# Fitting an antibody to a sigma-70 region 2 domain

The target is an RNA polymerase sigma-70 region 2 domain-containing protein from an unclassified Mesorhizobium, and the sequence used here may be just one domain of it.

Target sequence: MEVMLREQISIRQIAHTAADECCDVTDPRLIAALRFIARSYRAQSVEAADDLVELTLRTAIQEVDRQPQEISLFSWLSAIMARYRK

The binder is an antibody Fv with a heavy and a light chain.

Starting design: VH: EVQLVQSGAEVKKPGESLKISCKGSGYTDTFFFVGWVRQMPGKGLEWMGFIFLGNSITNYAPSFQGQVTISADKSISTAYLQWSSLKASDTAMYYCARIRVTDTATYLDSWGQGTLVTVSS VL: DIQMTQSPSSLSASVGDRVTITCRASQSISSWLAWYQQKPGKAPKLLIYAASSLHSGVPSRFSGSGSGTDFTLTISSLQPEDFATYYCQQTYMFPFTFGQGTKVEIK

Co-folded model of the target and the binder:
Amino acid sequence: MEVMLREQISIRQIAHTAADECCDVTDPRLIAALRFIARSYRAQSVEAADDLVELTLRTAIQEVDRQPQEISLFSWLSAIMARYRK
Amino acid sequence: EVQLVQSGAEVKKPGESLKISCKGSGYTDTFFFVGWVRQMPGKGLEWMGFIFLGNSITNYAPSFQGQVTISADKSISTAYLQWSSLKASDTAMYYCARIRVTDTATYLDSWGQGTLVTVSS
Amino acid sequence: DIQMTQSPSSLSASVGDRVTITCRASQSISSWLAWYQQKPGKAPKLLIYAASSLHSGVPSRFSGSGSGTDFTLTISSLQPEDFATYYCQQTYMFPFTFGQGTKVEIK
Repeated sequence: MEVMLREQISIRQIAHTAADECCDVTDPRLIAALRFIARSYRAQSVEAADDLVELTLRTAIQEVDRQPQEISLFSWLSAIMARYRK
Repeated sequence: EVQLVQSGAEVKKPGESLKISCKGSGYTDTFFFVGWVRQMPGKGLEWMGFIFLGNSITNYAPSFQGQVTISADKSISTAYLQWSSLKASDTAMYYCARIRVTDTATYLDSWGQGTLVTVSS
Repeated sequence: DIQMTQSPSSLSASVGDRVTITCRASQSISSWLAWYQQKPGKAPKLLIYAASSLHSGVPSRFSGSGSGTDFTLTISSLQPEDFATYYCQQTYMFPFTFGQGTKVEIK
């Protein structure tokens, strides 16, 4: 409970930073979908999956200048996440 | 109302290839995830894996990894399940289902009618 | 993998009976549990999600309870259309495993 709450707060903080600097990731459906994909890459740990979501959003902020215009925001973010699947 | 329509029943011989389909309609969701479920004759439900139609990210249950291919064509809202070489033990009913994903829940809220695959000598 | 064990495997009941089916997870799944009904020759139908939330259009005689490892599906007054096989499914951790099923028969 406490660990999950702290990680959700951290993801919300990063999502707000990304919204200011990059892209609108405050949609809770998008965040839920990213968490779902991360769980498929980190099947044994919810904490590791949420860490992967945070890493993905931080990477997107750093790489916003290279965001492809021809694909959706979710497709771009999930491609970033896939780079860290291991 | 989300509807999933699967391709018709198949009768095949061992060694043959097969690709069955699951076409979705009645939705506008950006996040369309489709799961595949196997039911062998007289047996229970088995999770096979999922695909996100948007970019074809997939996940396989371990017992199905390397045994089938899950794919999609997002332009026609269709997911596929495919075998390169069928075995008699692949005889089963195959369902597709829409995976509903929220902050607090994941569940299969709409199911296709099923595709019966019969593999016999 | 998380194993889901249903009990009983089958039961016989009369119209009007209160029916209870249990599902046990091999580790905690919080409330990430769904219940499905399947009639012969038909696709499964969602009844309950998130352990206790009733899906749209499902009669209120169906209810779900539990969290952690022990979950229950209850039919408060069995109707003729409720004779079917019931499955639980955990959606906490991939692969999203199902229970073995509980067949509810008329008798």

The site on the target covers a helical stretch from R29 to Y41, the loop that follows it, and a second helical surface around F74 and S78. Numbering runs sequentially along each chain rather than by an antibody scheme, and binder residues are marked heavy or light.

All structures and outcomes here are computed predictions, untested by experiment. Each round makes replacements in the parent sequence, meaning the best design so far, and is judged against it.

## Along the central helix

Problem: Round 1 tries heavy F33Y + heavy F50W + heavy N59Q + heavy I99V. Heavy F33, F50 and I99 all touch target F36, the two phenylalanines also reach target I37, and heavy N59 hydrogen-bonds to the backbone of target S40. How does the complex respond?

Solution: The set is predicted to destabilize it severely, and the parent sequence stays. No reliable binding arrangement emerges, so there are no new contacts to read. Larger rings may crowd the helix, but no single replacement can be blamed.

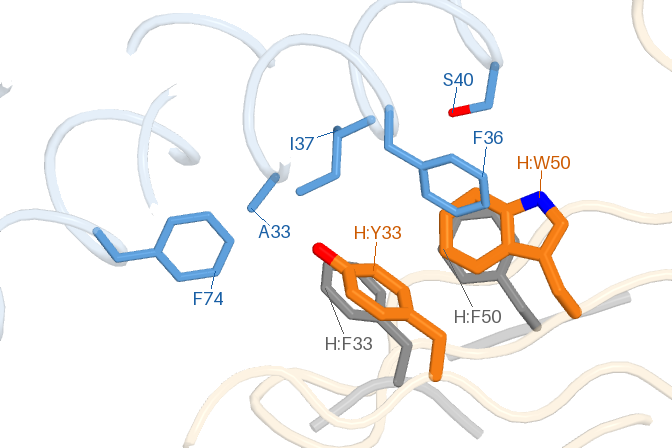
Heavy F33Y and heavy F50W near target A33, F36 and I37, with old side chains gray, new ones orange and target residues blue. These views use one predicted model apiece and draw its polar contacts as dashes; only those that persist from model to model count as bonds in the text.

Problem: Light Y92 rests against target V46 and makes a backbone hydrogen bond to target R39. What does light Y92V do in round 2?

Solution: It is predicted to stabilize the complex and joins the parent sequence. Valine keeps the backbone bond, which needs no particular side chain, and largely gives up V46. The ring appears dispensable, though the contacts do not explain the gain.

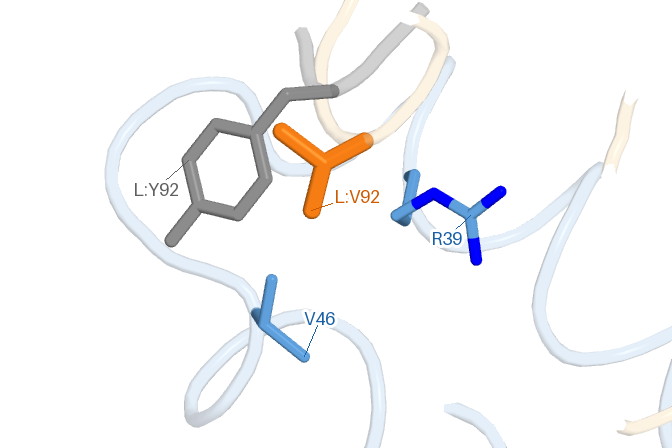
Light Y92V beside target R39 and V46.

## The CDR-H1 edge

Problem: Heavy T30 has no lasting contact with the target. What follows from heavy T30P in round 3?

Solution: Predicted stability is about the same, so the replacement is not kept. Proline also makes no consistent contact, and the salt bridge from heavy D29 to target R29 disappears. That exposed bridge may be worth little.

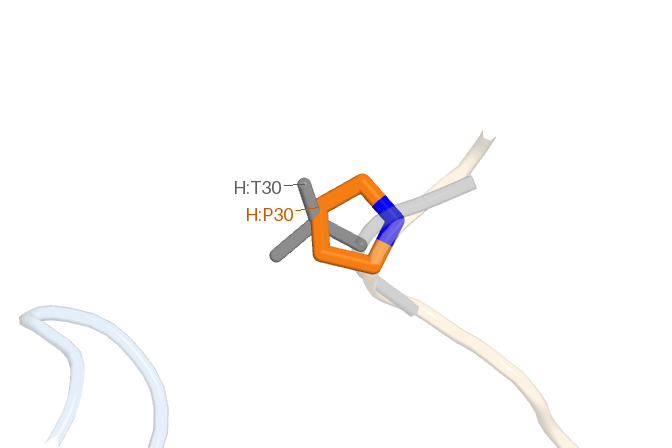
Heavy T30P, with no target residue close enough to be drawn.

Problem: Round 4 adds a hydroxyl with heavy F31Y, on a ring that lies against target R29, L30, A33 and F74. What is the effect?

Solution: The prediction hardly moves, and phenylalanine stays. Tyrosine keeps those contacts and hydrogen-bonds to target D27 and the backbone of target L30, while heavy N55 gains a bond to the backbone of target S75. Such bonds may only repay the cost of taking polar groups out of water.

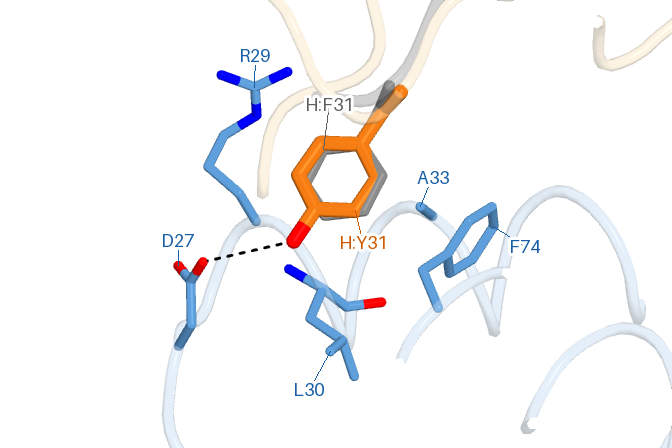
Heavy F31Y among target D27, R29, L30, A33 and F74.

## Around target F36

Problem: Heavy T106, in CDR-H3, touches target F36. How does heavy T106K fare in round 5?

Solution: Lysine is predicted to destabilize the complex strongly and is dropped. It still touches F36, but brings a positive charge close to target R39, and heavy D29 loses its salt bridge. Repulsion is the likelier cause, since losing that bridge made little difference in round 3.

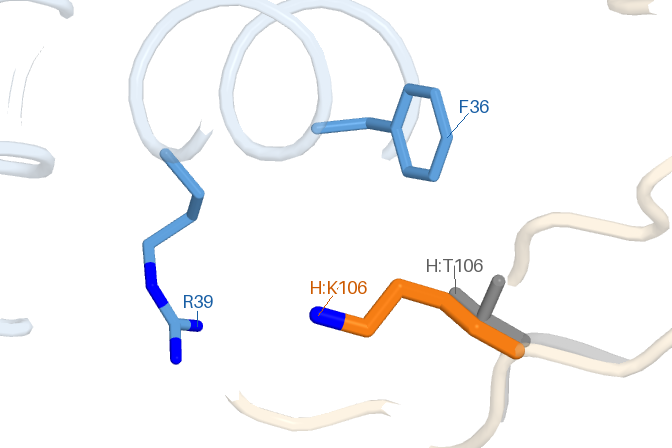
Heavy T106K next to target F36 and R39.

Problem: Heavy F50, in CDR-H2, spans target F36, I37 and S40. What happens with heavy F50I, another hydrophobic side chain, in round 6?

Solution: A large predicted destabilization leaves the parent sequence in place. Isoleucine reaches only F36, and new hydrogen bonds from the heavy D103 backbone to target R35 and from heavy T106 to target R39 do not compensate. Hydrophobicity alone seems insufficient: the broad, flat ring probably fills this space better.

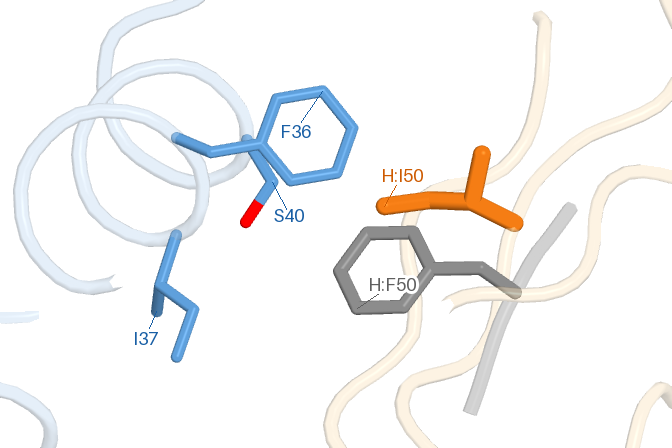
Heavy F50I facing target F36, I37 and S40.

## CDR-H1 and CDR-L3, the two flanks

Problem: Round 7 combines heavy F31L + heavy G54Y + light M93N + light F94N. Heavy F31 covers the patch around target R29 and F74, and heavy G54 grazes target S75. Light M93 meets target Q44 and S45, while light F94 touches target F36, R39 and S40. Where does this lead?

Solution: The complex is predicted to be far less stable, and nothing carries forward. Heavy L31 touches target C22 and R29, and heavy Y54 reaches target S72 and F74. Light N93 only skims the target, and light N94 retains just S40. Lost hydrophobic coverage or the new bulk at heavy 54 could be responsible, but the round cannot separate them.

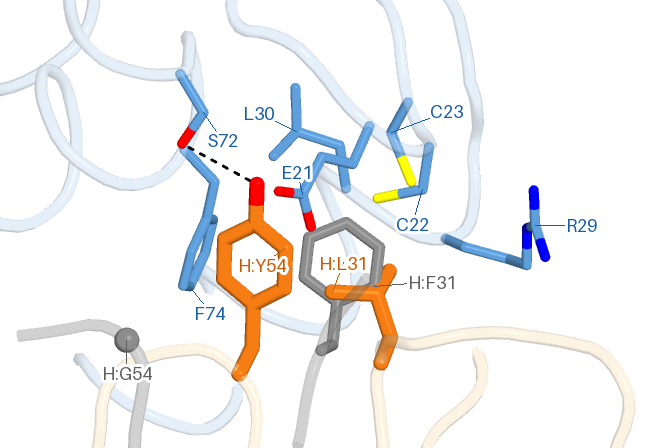
Heavy F31L and heavy G54Y near target C22, R29, S72 and F74.

Problem: Round 8 tries heavy F31M alone, exchanging the ring against target R29, L30, A33 and F74 for a flexible chain. What changes?

Solution: Predicted stability is essentially unchanged, and the parent sequence stands. Methionine holds R29 and F74 but lets go of L30 and A33, suggesting that this position does not need a ring.

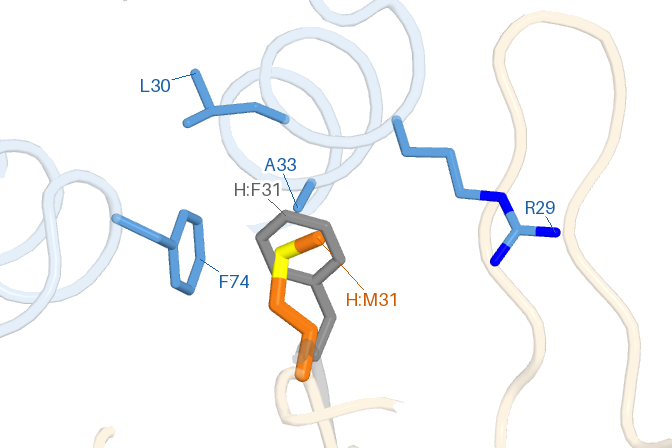
Heavy F31M with target R29, L30, A33 and F74.

Problem: Round 9 brings heavy T30P + light M93L + light F94S + light F96L. Heavy T30 makes no stable contact, light M93 lies against target Q44 and S45, and light F94 and F96 both touch target F36, with F94 also reaching target R39 and S40. What is the result?

Solution: Together they are predicted to stabilize the complex, and all four enter the parent sequence. Light L93 settles against target R39, A43 and S45, light S94 touches S40, and light L96 keeps F36. Heavy P30 meets target C22, heavy F31 adds target C23, and light W32 contacts R39, while the heavy D29 salt bridge goes.

A less bulky CDR-L3 may let the antibody seat better. Proline alone was neutral in round 3, which hints at a role for the light chain, but no replacement can take individual credit.

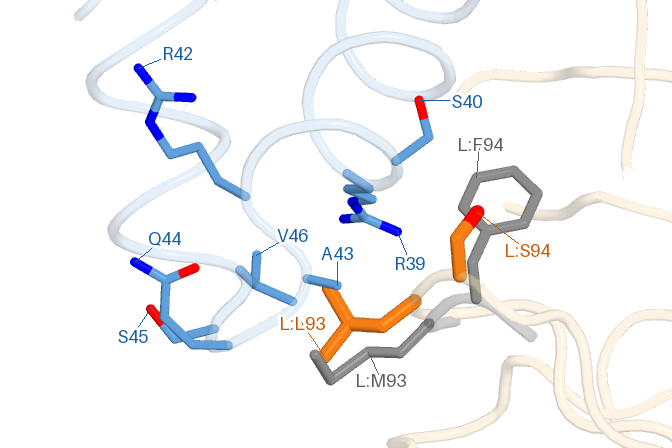
Light M93L and light F94S along target R39, S40, A43, Q44 and S45.

Problem: Heavy F31 now touches target C23, R29, L30, A33 and F74. What does heavy F31L do by itself in round 10?

Solution: It is predicted neither to stabilize nor to destabilize the complex appreciably, and is not adopted. Like methionine, leucine keeps only R29 and F74. This tolerance suggests that it was not the main trouble in round 7, although the parent sequence was different then.

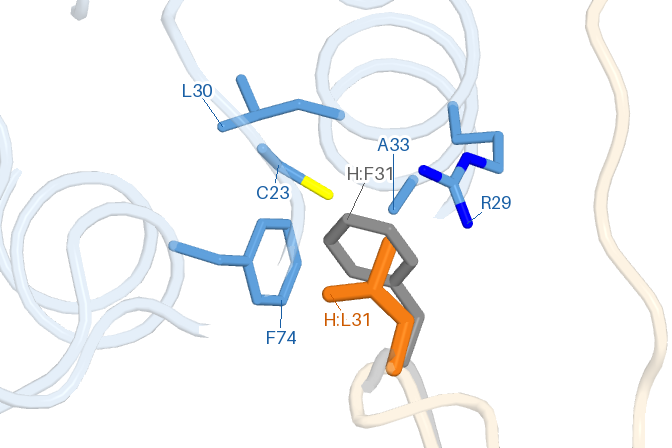
Heavy F31L beside target C23, R29, L30, A33 and F74.

Problem: Round 11 tests heavy F52Y + heavy N59W + light V92D + light L93N. Heavy F52 touches target F74, and heavy N59 bonds to the backbone of target S40. Light V92 brushes target R39 and V46, and light L93 lies on target R39, A43 and S45. How does this set compare?

Solution: It comes out about level in predicted stability, so the parent sequence holds. Heavy Y52 hydrogen-bonds to target S75, heavy W59 preserves the S40 bond, light D92 forms a salt bridge with R39, and light N93 bonds to the backbone of A43. Meanwhile, heavy P30 and F31 lose target C22 and C23, and light W32 loses R39. The polar gains may simply offset the lost packing.

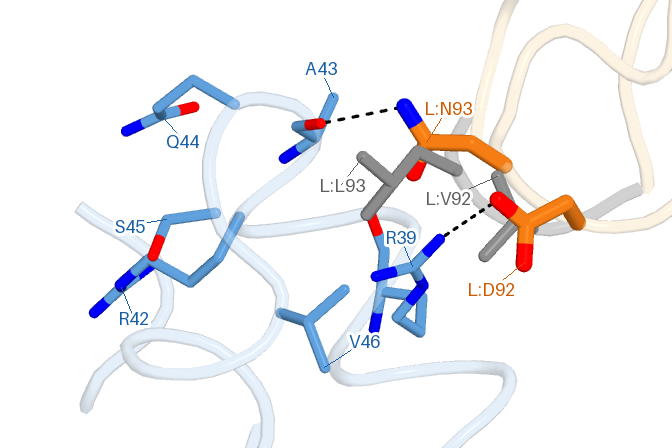
Light L93N and light V92D near target R39, A43 and V46.

Problem: Round 12 makes heavy P30I + heavy F31L + heavy F33V + heavy N59Q. Heavy P30 and F31 cover the edge by target C22 and C23, heavy F33 touches target A33, F36, I37 and F74, and heavy N59 bonds to target S40. What comes of it?

Solution: No clear shift in stability is predicted, and none of these is retained. Heavy I30 reaches C22 and F74, and heavy L31 holds target R29 and F74. Heavy Q59 loses the hydrogen bond but touches S40 and target Y41. Heavy V33 scarcely reaches F36, yet heavy F52 picks up A33 and F36, so a neighboring ring may be filling the vacancy.

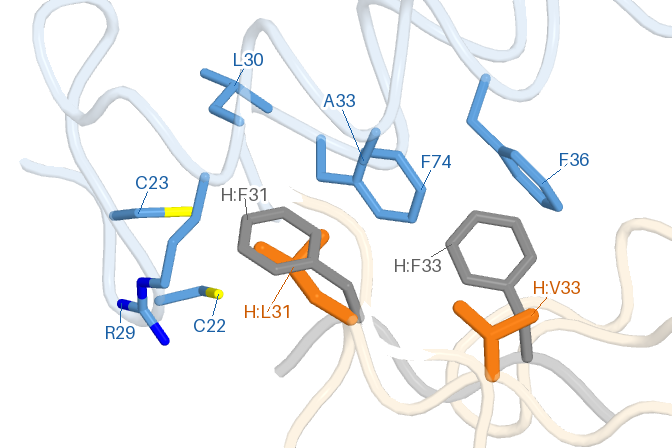
Heavy F31L and heavy F33V near target R29, A33, F36 and F74.

## The loops at the rim

Problem: Light S94 sits against target S40. What does light S94R bring in round 13?

Solution: Arginine is predicted to destabilize the complex, so serine remains. It adds a hydrogen bond to the S40 backbone, but on the opposite flank heavy P30 and F31 lose target C22 and C23. A long, positive side chain near target R39 may shift the whole antibody.

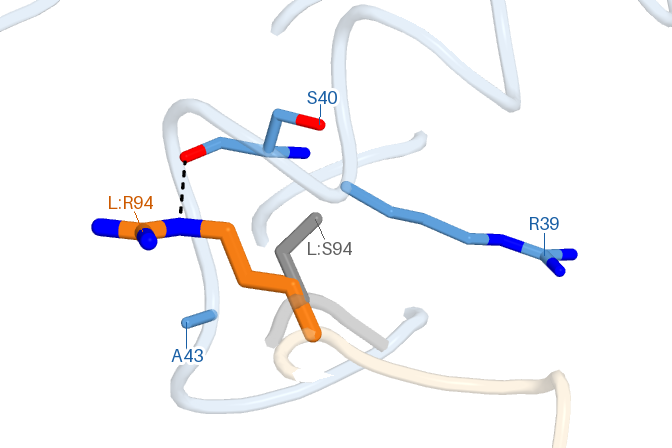
Light S94R by target R39, S40 and A43.

Problem: Next door, light L93 contacts target R39, A43 and S45. How does round 14 turn out with light L93R?

Solution: The complex is predicted to lose stability, and leucine stays. Arginine touches A43 and bonds to its backbone but leaves R39 and S45. Neutral asparagine made similar contacts within the level set of round 11, so positive charge near target R39 and R42 is a plausible cause.

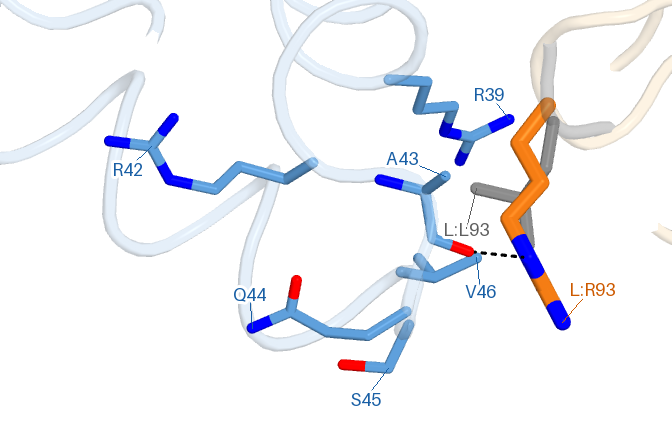
Light L93R alongside target R39, R42, A43 and S45.

Problem: Round 15 joins heavy F31R + light V92S + light L93K + light S94I. Heavy F31 covers the patch including target R29, while the three light residues line the stretch from target R39 to V46. What is the outcome?

Solution: Sharp destabilization is predicted, and the set is discarded. The antibody has no dependable modelled placement on the target. Adding positive charges where target arginines lie fits the earlier pattern, but the individual effects are unknown.

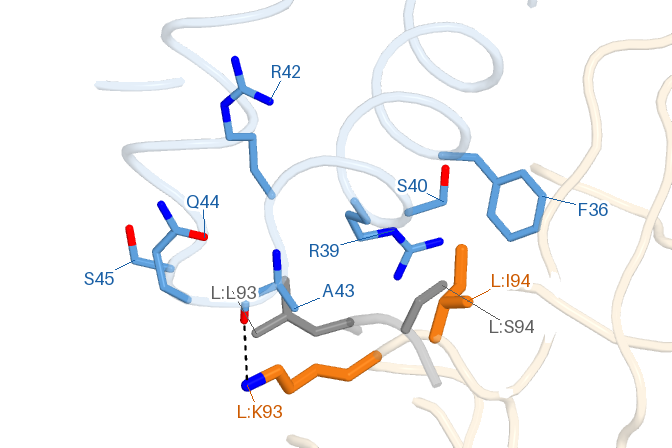
Light L93K and light S94I near target R39, S40, R42 and A43.

Problem: Heavy P30 touches target C22. What does an acidic side chain, heavy P30E, do in round 16?

Solution: The predicted effect is negligible, and proline is kept. Glutamate hydrogen-bonds to target S72 and the salt bridge from heavy D29 to target R29 returns, while heavy F31 loses target C23. This edge seems to accept polar and nonpolar contacts about equally.

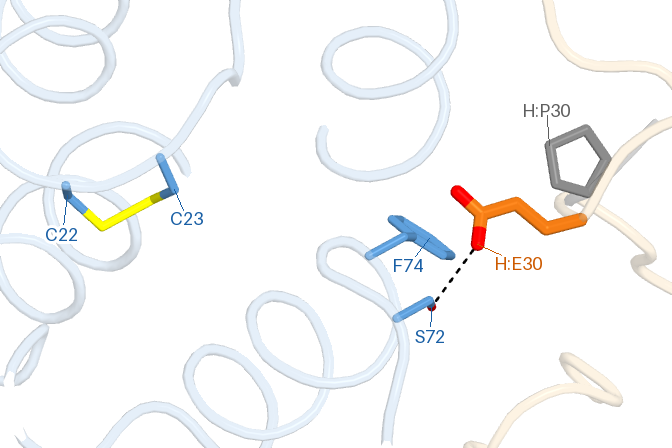
Heavy P30E near target C22, C23, S72 and F74.

## The whole interface

The best design is the parent sequence from round 9, carrying heavy T30P + light Y92V + light M93L + light F94S + light F96L. Its complex is predicted to be far more stable than the starting one, and its interface is modelled with confidence.

Final design: VH: EVQLVQSGAEVKKPGESLKISCKGSGYTDPFFFVGWVRQMPGKGLEWMGFIFLGNSITNYAPSFQGQVTISADKSISTAYLQWSSLKASDTAMYYCARIRVTDTATYLDSWGQGTLVTVSS VL: DIQMTQSPSSLSASVGDRVTITCRASQSISSWLAWYQQKPGKAPKLLIYAASSLHSGVPSRFSGSGSGTDFTLTISSLQPEDFATYYCQQTVLSPLTFGQGTKVEIK

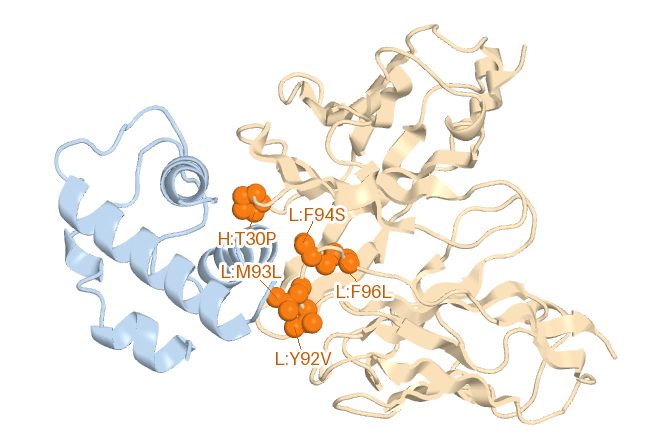
The final complex, with the target pale blue, the binder pale orange and side chains that differ from the start as orange spheres.

The predictions favor a largely hydrophobic cradle for target F36, formed by heavy F33, F50, I99, V101 and T106 with light L96. Phenylalanine is strongly preferred to isoleucine at heavy 50, whereas heavy 33 can shrink in at least one combination. Heavy F31 and F52 cover target F74, and heavy N55 and N59 add hydrogen bonds to target S78 and S40.

In CDR-L3, the predictions favor modest, uncharged side chains: valine at light 92, then leucine, serine and leucine at light 93, 94 and 96, the last three supported only as a group. Heavy 30 is permissive, and heavy 31 accepts phenylalanine, tyrosine, methionine or leucine.

The clearest thing to avoid is positive charge around target R39, as lysine at heavy 106 and arginine at light 93 or 94 are each predicted to destabilize the complex. Extra hydrogen bonds and salt bridges bring no predicted gain in these rounds, so the fit around target F36 and R39 deserves attention first.